# Reshaping a minibinder against a thioesterase

We start with an 87-residue minibinder that lays one strand alongside a strand of its target, a thioesterase from Gemmatimonadota. The loop before that strand lies across the target's sheet, and the two helices after it rest against neighboring target loops.

Target: MDAYGHVNNTVLFRYFESARMAYFERCGFTGSYQRDRIGAILHSTSCRFRRPLFCPDTALVGTRVSDLGEDRLTMEYRVVSRAQNQTVAEGSAIIVSYDYTHDRKAPLPPAVREAILRIEG

Starting design: QVTPKELEDFTIIVEEEMKESDNKWMMYQLKQILEAMRDMIDRLEKEIEEGEDDDEDLKEALEKMEENYEDLKKILKEMEEVMAKNQ

Here is the predicted structure of the unmutated complex.
């Protein structure tokens, strides 16, 4: 828990991961790992509750890339409860591009960077 | 499917069906967080009370933490009430 009300909630982090994986599939980061062993490492993540989330419900989890560096990117998340039709949580993550063959940080693959730029417009 | 207004600025959207176990896990984690926050608040109150300087930054941090504590406490209480009704 930090001074801004951010909490470690593993359920929300799992919801974020689902959205992150969908993003990585679309921008080609998943394929880059499979072909070249350059993939994503979750450096840090945070989340904050705004409202409770209950069962039964569907959580709509939105993500986007808000900052794009040479070897890292920042993702933002927002969770909307379908039943409440309101934001119930928000979060962010820092993702680092990593070379698993040589165990070091690596630049974002150019194709992935270009795809992210196209997705974000 | 209509994109909620609050997600209009987001470029990838996925759906997660909430499980009852997710609610129980969230509630458990919130209880642990609230206990830790209560302990931290108590320590900050003692430091301010025992300090010789009037530390306005520390008082502001305490006030913000108390607000967050009460907000999370309300969220947990509401989750508990809904879970009790669904039993």
């Amino acid at each position: 828990m930090d001074a801004y009300g951010h909490v470690n909630n593993t359920v929300l982090f799992r919801y974020f991961e689902s959205a992150r994986m969908a993003y990585f599939e679309r921008c080609g980061f998943t394929g880059s790992y499979q072909r070249d062993r350059i993939g994503a490492i979750l450096h840090s993540t945070s989340c904050r509750f705004r409202r409770p989330l209950f069962c039964p419900d569907t959580a709509l989890v939105g993500t986007r890339v808000s900052d794009l560096g040479e070897d890292r990117l920042t993702m933002e998340y927002r969770v909307v409860s379908r039943a409440q039709n309101q934001t119930v949580a928000e979060g962010s993550a820092i993702i680092v591009s990593y070379d698993y063959t040589h165990d070091r940080k690596a630049p974002l693959p150019p194709a992935v960077r270009e795809a992210i730029l196209r997705i974000e417009g | 499917q209509v994109t909620p207004k609050e997600l209009e600025d987001f470029t990838i959207i996925v759906e997660e069906e909430m499980k009852e176990s997710d609610n129980k896990w969230m509630m458990y984690q919130l209880k642990q967080i609230l206990e830790a926050m209560r302990d931290m608040i108590d320590r900050l109150e003692k430091e301010i009370e025992e300090g010789e300087d009037d530390d306005e930054d520390l008082k502001e941090a305490l006030e913000k933490m108390e607000e967050n504590y009460e907000d999370l406490k309300k969220i947990l209480k509401e989750m508990e009430e809904v879970m009790a009704k669904n039993q």

The structures and outcomes we will see are predicted by a model, not measured, and real binding may differ. Each design is compared with the working design, the best so far, and only improvements carry forward.

## M26L

Binder M26, in the first helix, touches target V11 and F49. Modeling suggests that with leucine here, the binder retains its affinity. Leucine keeps both partners and adds target L12 and L53, so either hydrophobic side chain seems to fit.

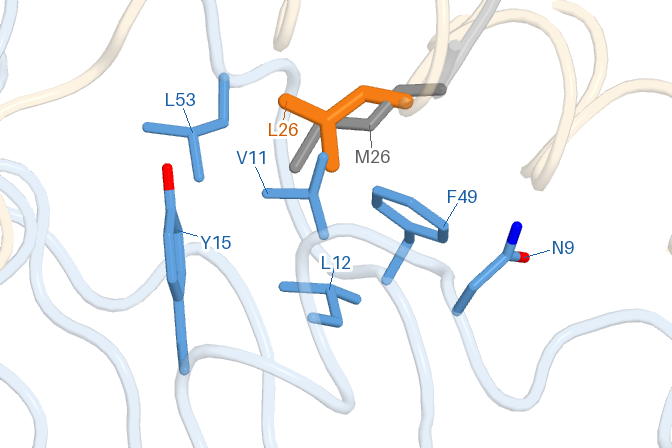
M26L beside target V11, L12, F49 and L53, with the old side chain gray, the new one orange and target residues blue. In every panel, a dashed line is a polar contact in that particular model; the text counts only contacts that most of the models share.

## T11G

On the binder's strand, T11 hydrogen-bonds to target T63 and E120 and leans on I119. Predicted affinity following T11G is maintained. Glycine only grazes the target, which suggests those contacts are dispensable.

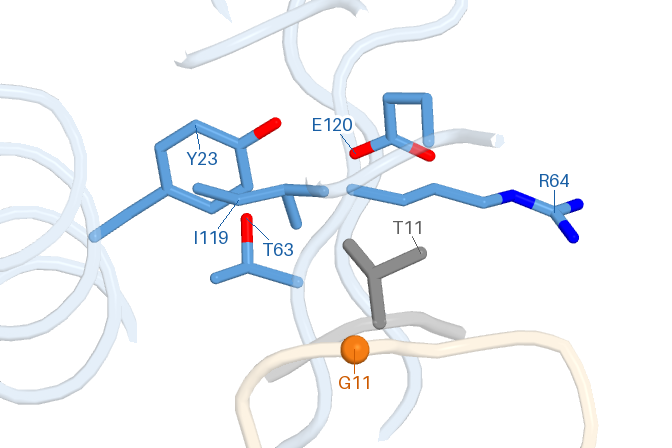
T11G near target T63, I119 and E120.

## T11R

Now the same threonine, beside target T63, I119 and E120, becomes arginine. The computed result is unaltered binding. Arginine keeps only the I119 contact, so this position appears tolerant of very different sizes.

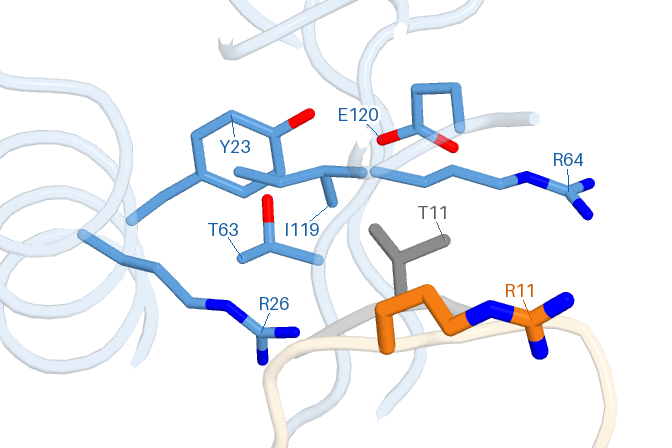
T11R near target R26, T63, I119 and E120.

## L7Y

In the binder's leading loop, L7 rests on target L60, R78 and V80. Modeling suggests that with tyrosine, the binder loses affinity. Tyrosine hydrogen-bonds to the backbone of those residues, but binder P4 loses its hold on target L60 and V80. The bulkier ring may displace the loop.

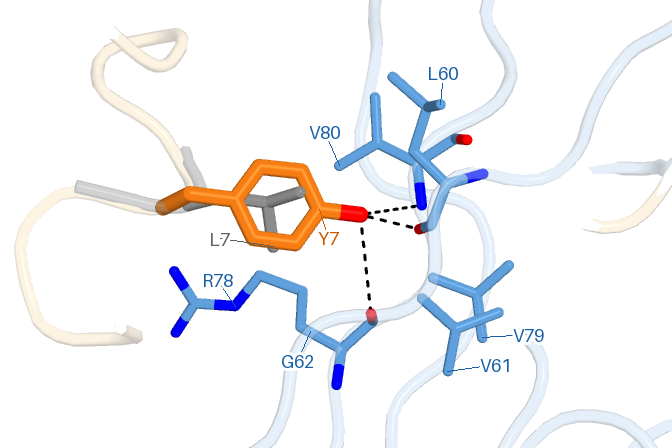
L7Y among target L60, G62, R78 and V80.

## Q29I and V82I

Binder Q29, in the first helix, hydrogen-bonds to target N9 and T10, while binder V82, in the second, touches target F54. With isoleucine at both, predicted affinity holds steady. I29 merely brushes target V7 and N8, and I82 finds no stable partner. New packing elsewhere, including binder M26 against target P52 and F54, may compensate.

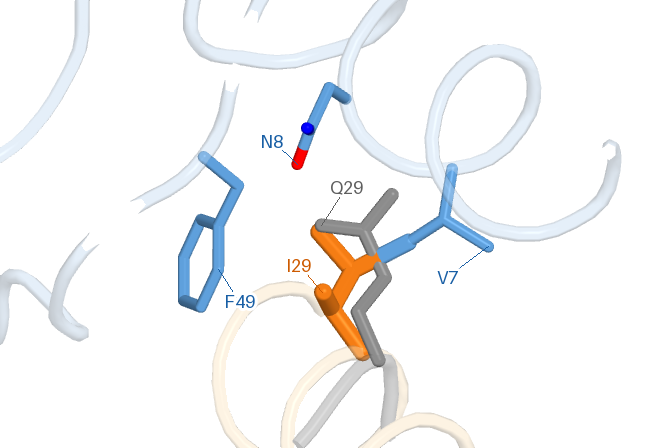
Q29I near target V7, N8 and F49, with the old binder overlaid on the new pose.

## L7D

We return to binder L7, on target L60, R78 and V80, and substitute aspartate. Computed binding is weaker. Aspartate makes no lasting contact, and binder P4 and E6 lose interactions too. A short, charged side chain probably cannot anchor the loop on this largely hydrophobic patch.

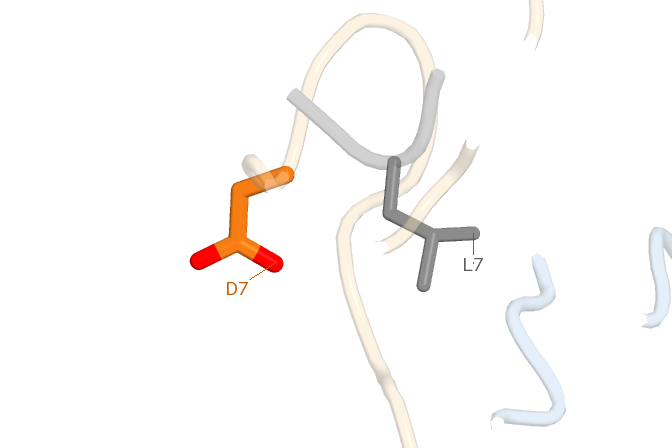
L7D with the old binder overlaid on the new pose and no target residue near enough to draw.

## L72M

In the second helix, binder L72 scarcely reaches target M1, V7 and F49. Modeling suggests that methionine preserves affinity. It settles against target R48 and F49, while binder Q29 trades hydrogen-bond partners, so gains and losses may cancel.

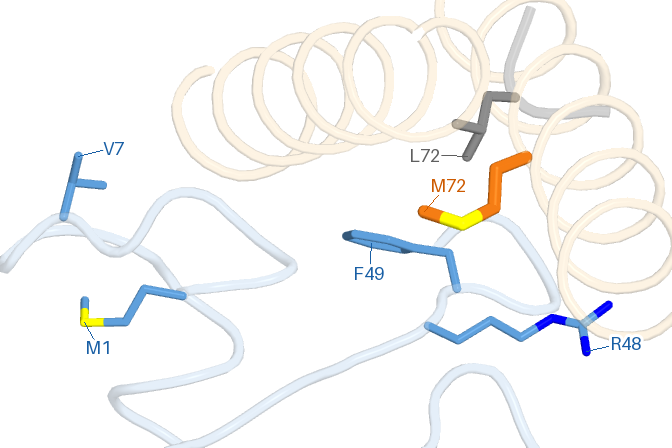
L72M near target M1, V7, R48 and F49.

## V82H

Binder V82, against target F54, now becomes histidine. Predicted affinity increases relative to the working design, and we carry V82H forward. Histidine still touches F54, and some contacts elsewhere disappear. Its ring may suit the aromatic neighbor, but the contacts do not explain the gain.

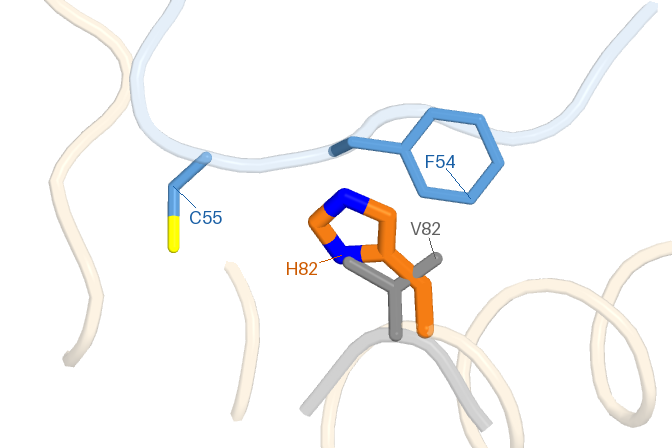
V82H beside target F54 and C55.

## Q29L

Leucine replaces binder Q29, the hydrogen-bond partner of target N9 and T10. The computation gives weaker binding. Leucine lies against target V7 and N9, and binder W25 loses its bond to target T10. Lost polar contacts may contribute, but isoleucine also gave up glutamine's bonds and was tolerated alongside V82I, so the cause is uncertain.

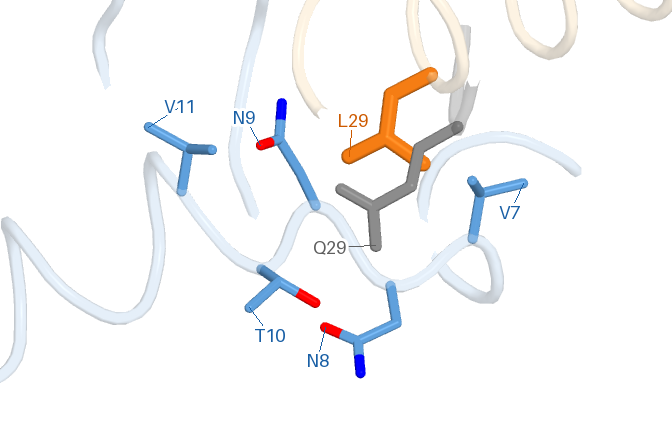
Q29L near target V7, N9 and T10.

## L30I

Next door, binder L30 touches target F49. Modeling suggests that with isoleucine, the binder keeps its affinity. The same contact persists, so the side chain's branching seems to matter little.

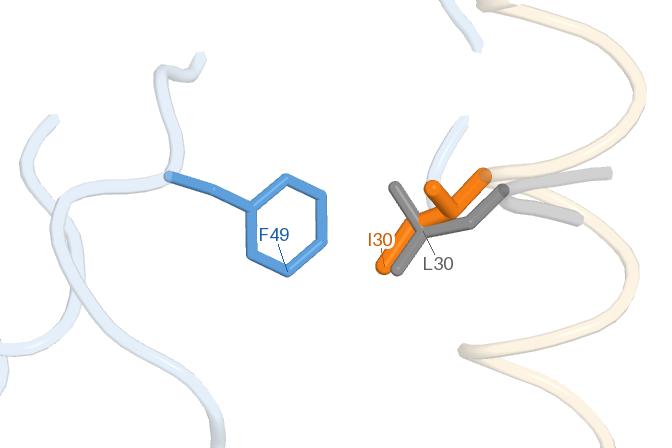
L30I beside target F49.

## E16V

On the binder's strand, E16 touches target Y15, hydrogen-bonds to S18 and pairs backbones with A59. Expected affinity following E16V is maintained. Valine loses the S18 bond but keeps the packing and backbone pairing, which probably matter more.

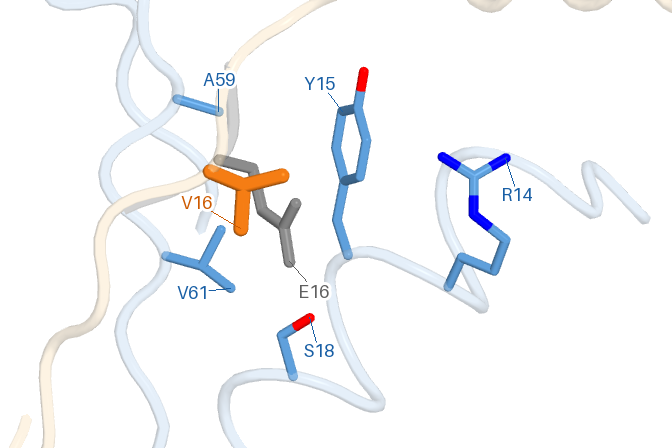
E16V near target Y15, S18 and A59.

## M79K

Binder M79, in the second helix, sits against target P52. With lysine, computed binding is far weaker. Lysine gives up that packing for a hydrogen bond to the backbone of target L53, while binder N23 and Q29 lose some of their hydrogen bonds. The likely cost is a charge placed where a nonpolar chain covered the proline ring.

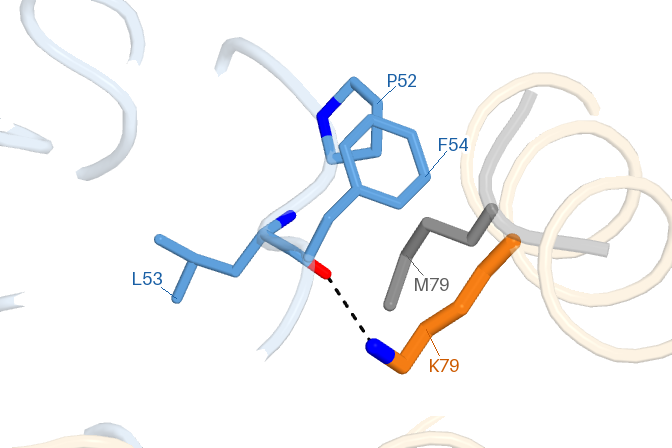
M79K beside target P52, L53 and F54.

## K19A and E20L

Where the first helix begins, binder K19 grazes target C55 and binder E20 rests against it. Modeling suggests that with alanine and leucine respectively, affinity is retained. Both contacts stay as they were, so the pair of charges seems unnecessary.

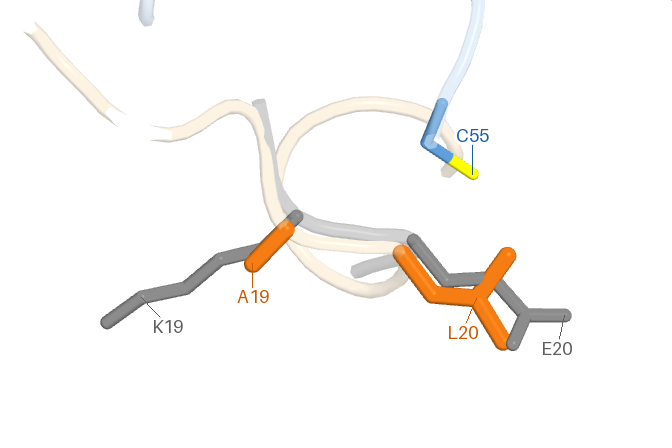
K19A and E20L beside target C55.

## M18V and N23F

Binder M18, in the loop after the strand, touches target L53, D57, T58 and A59. Binder N23, in the first helix, touches target C55 and bonds to the L53 backbone. Following M18V and N23F, predicted affinity increases, and both join the working design.

Valine keeps the backbone pairing with target D57 and touches L53 and C55, while phenylalanine lies against target F54 and C55. Binder H82 also gains a bond to the C55 backbone. Better hydrophobic cover of this loop is a plausible reason, though we cannot credit either substitution alone.

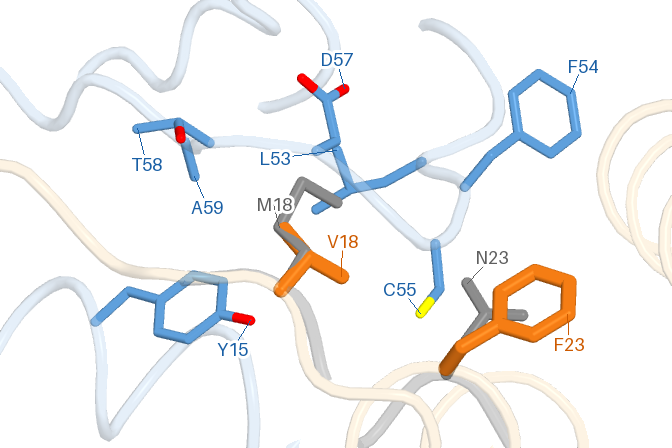
M18V and N23F around target L53, F54, C55 and D57.

## L7I and E16N

Binder L7, on target L60, R78 and V80, becomes isoleucine, and binder E16, by target Y15, S18 and A59, becomes asparagine. Computed binding is unchanged. Isoleucine still covers L60 and V80, and asparagine keeps glutamate's partners, so both apparently preserve the chemistry needed.

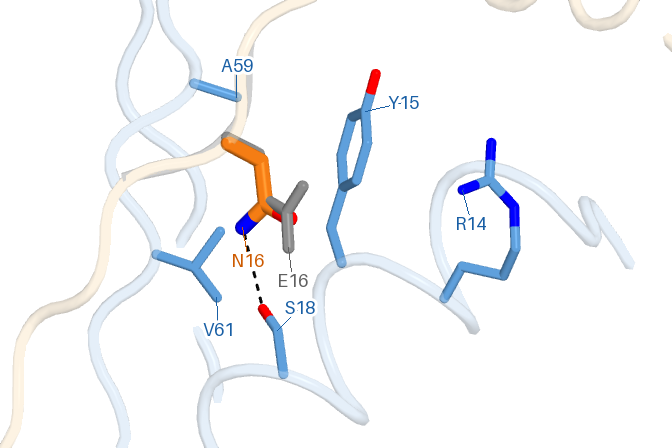
E16N near target Y15, S18 and A59.

## I33D

In the first helix, binder I33 touches target M1 and V7. Modeling suggests that with aspartate, the binder gains affinity, so we keep I33D. Aspartate stays against V7 and hydrogen-bonds to the backbone of target N8, while binder M40 picks up target M1. A carboxylate can accept a bond from an exposed backbone amide, which may be why it suits this loop.

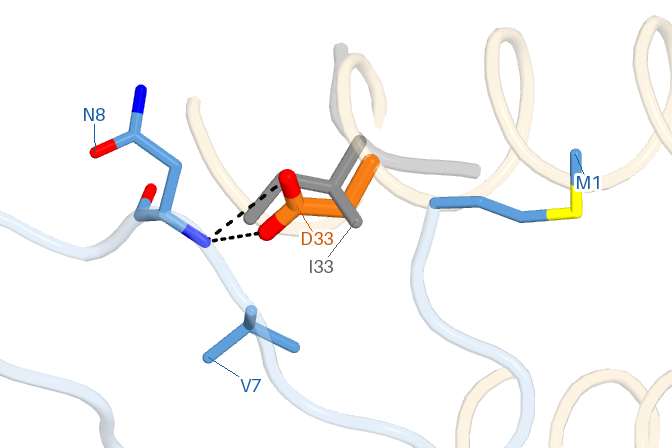
I33D beside target M1, V7 and N8.

## E6N and L72N

Binder E6, in the leading loop, contacts target R78, Q86 and T87, and binder L72 now touches target V7. With asparagine at both, predicted affinity matches the working design. N6 keeps bonds to R78 and T87, whereas N72 hardly meets the target. Neither original side chain appears essential.

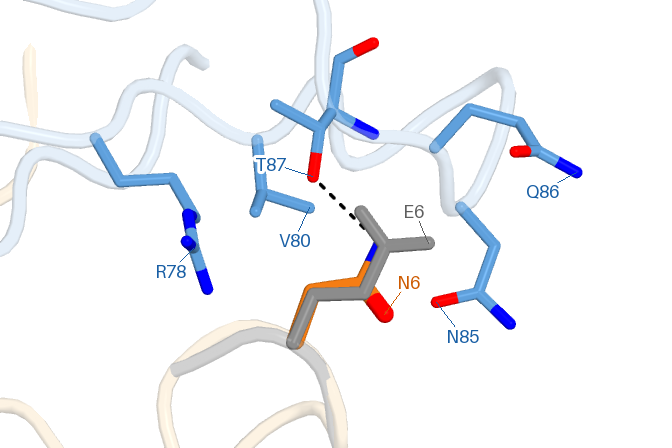
E6N near target R78, V80, Q86 and T87.

## M26D

Binder M26, now nestled against target V11, F49 and L53, becomes aspartate. Computed binding is far weaker. Only the V11 contact survives, and binder F23 loses target L53 and C55. Since leucine was tolerated, this site probably needs hydrophobic bulk and penalizes a buried charge.

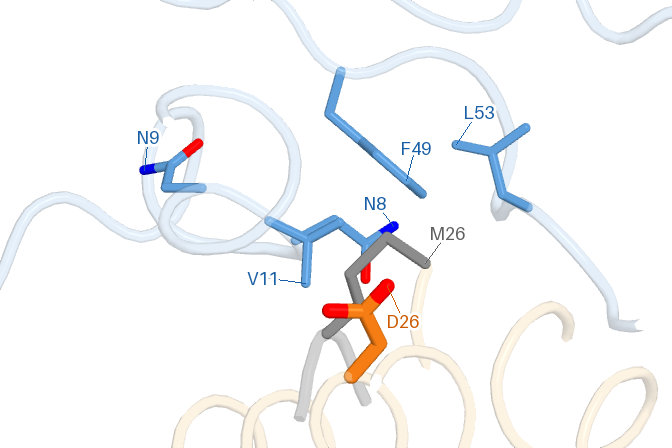
M26D near target V11, F49 and L53.

## What this target wants

The best design overall carries M18V, N23F, I33D and V82H. It is predicted to bind far better than the start, with a confidently modeled interface.

Final design: QVTPKELEDFTIIVEEEVKESDFKWMMYQLKQDLEAMRDMIDRLEKEIEEGEDDDEDLKEALEKMEENYEDLKKILKEMEEHMAKNQ

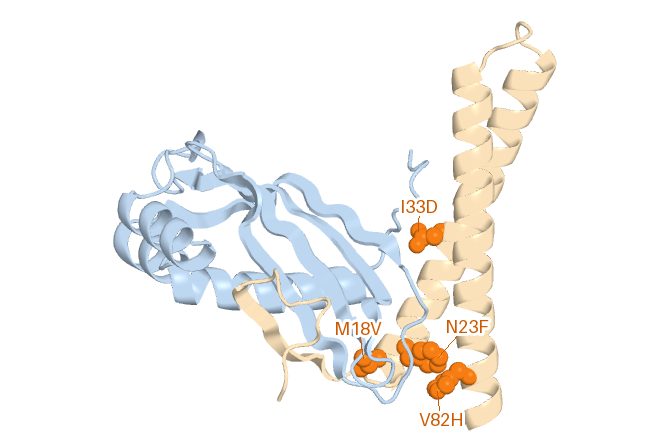
The whole final complex, with the target pale blue, the binder pale orange and side chains that differ from the start as orange spheres.

The predictions favor a binder that pairs its strand with target A59, V61 and T63 and holds on with hydrophobic side chains at either end. On the binder, that means leucine or isoleucine at 7 for target L60 and V80, methionine or leucine at 26 for target V11, F49 and L53, and methionine at 79 for target P52.

Around target F54 and C55, they favor binder H82 and the combination of V18 and F23. Along the target's N-terminal stretch, they favor aspartate at binder position 33, and glutamine over leucine at 29. Binder positions 11, 16 and 72 accept varied side chains with no predicted gain.

The models argue against aspartate or tyrosine at binder position 7 and, most strongly, against aspartate at 26 or lysine at 79. A charge seems welcome where it reaches the backbone and nearby packing survives, but costly where it replaces a hydrophobic anchor.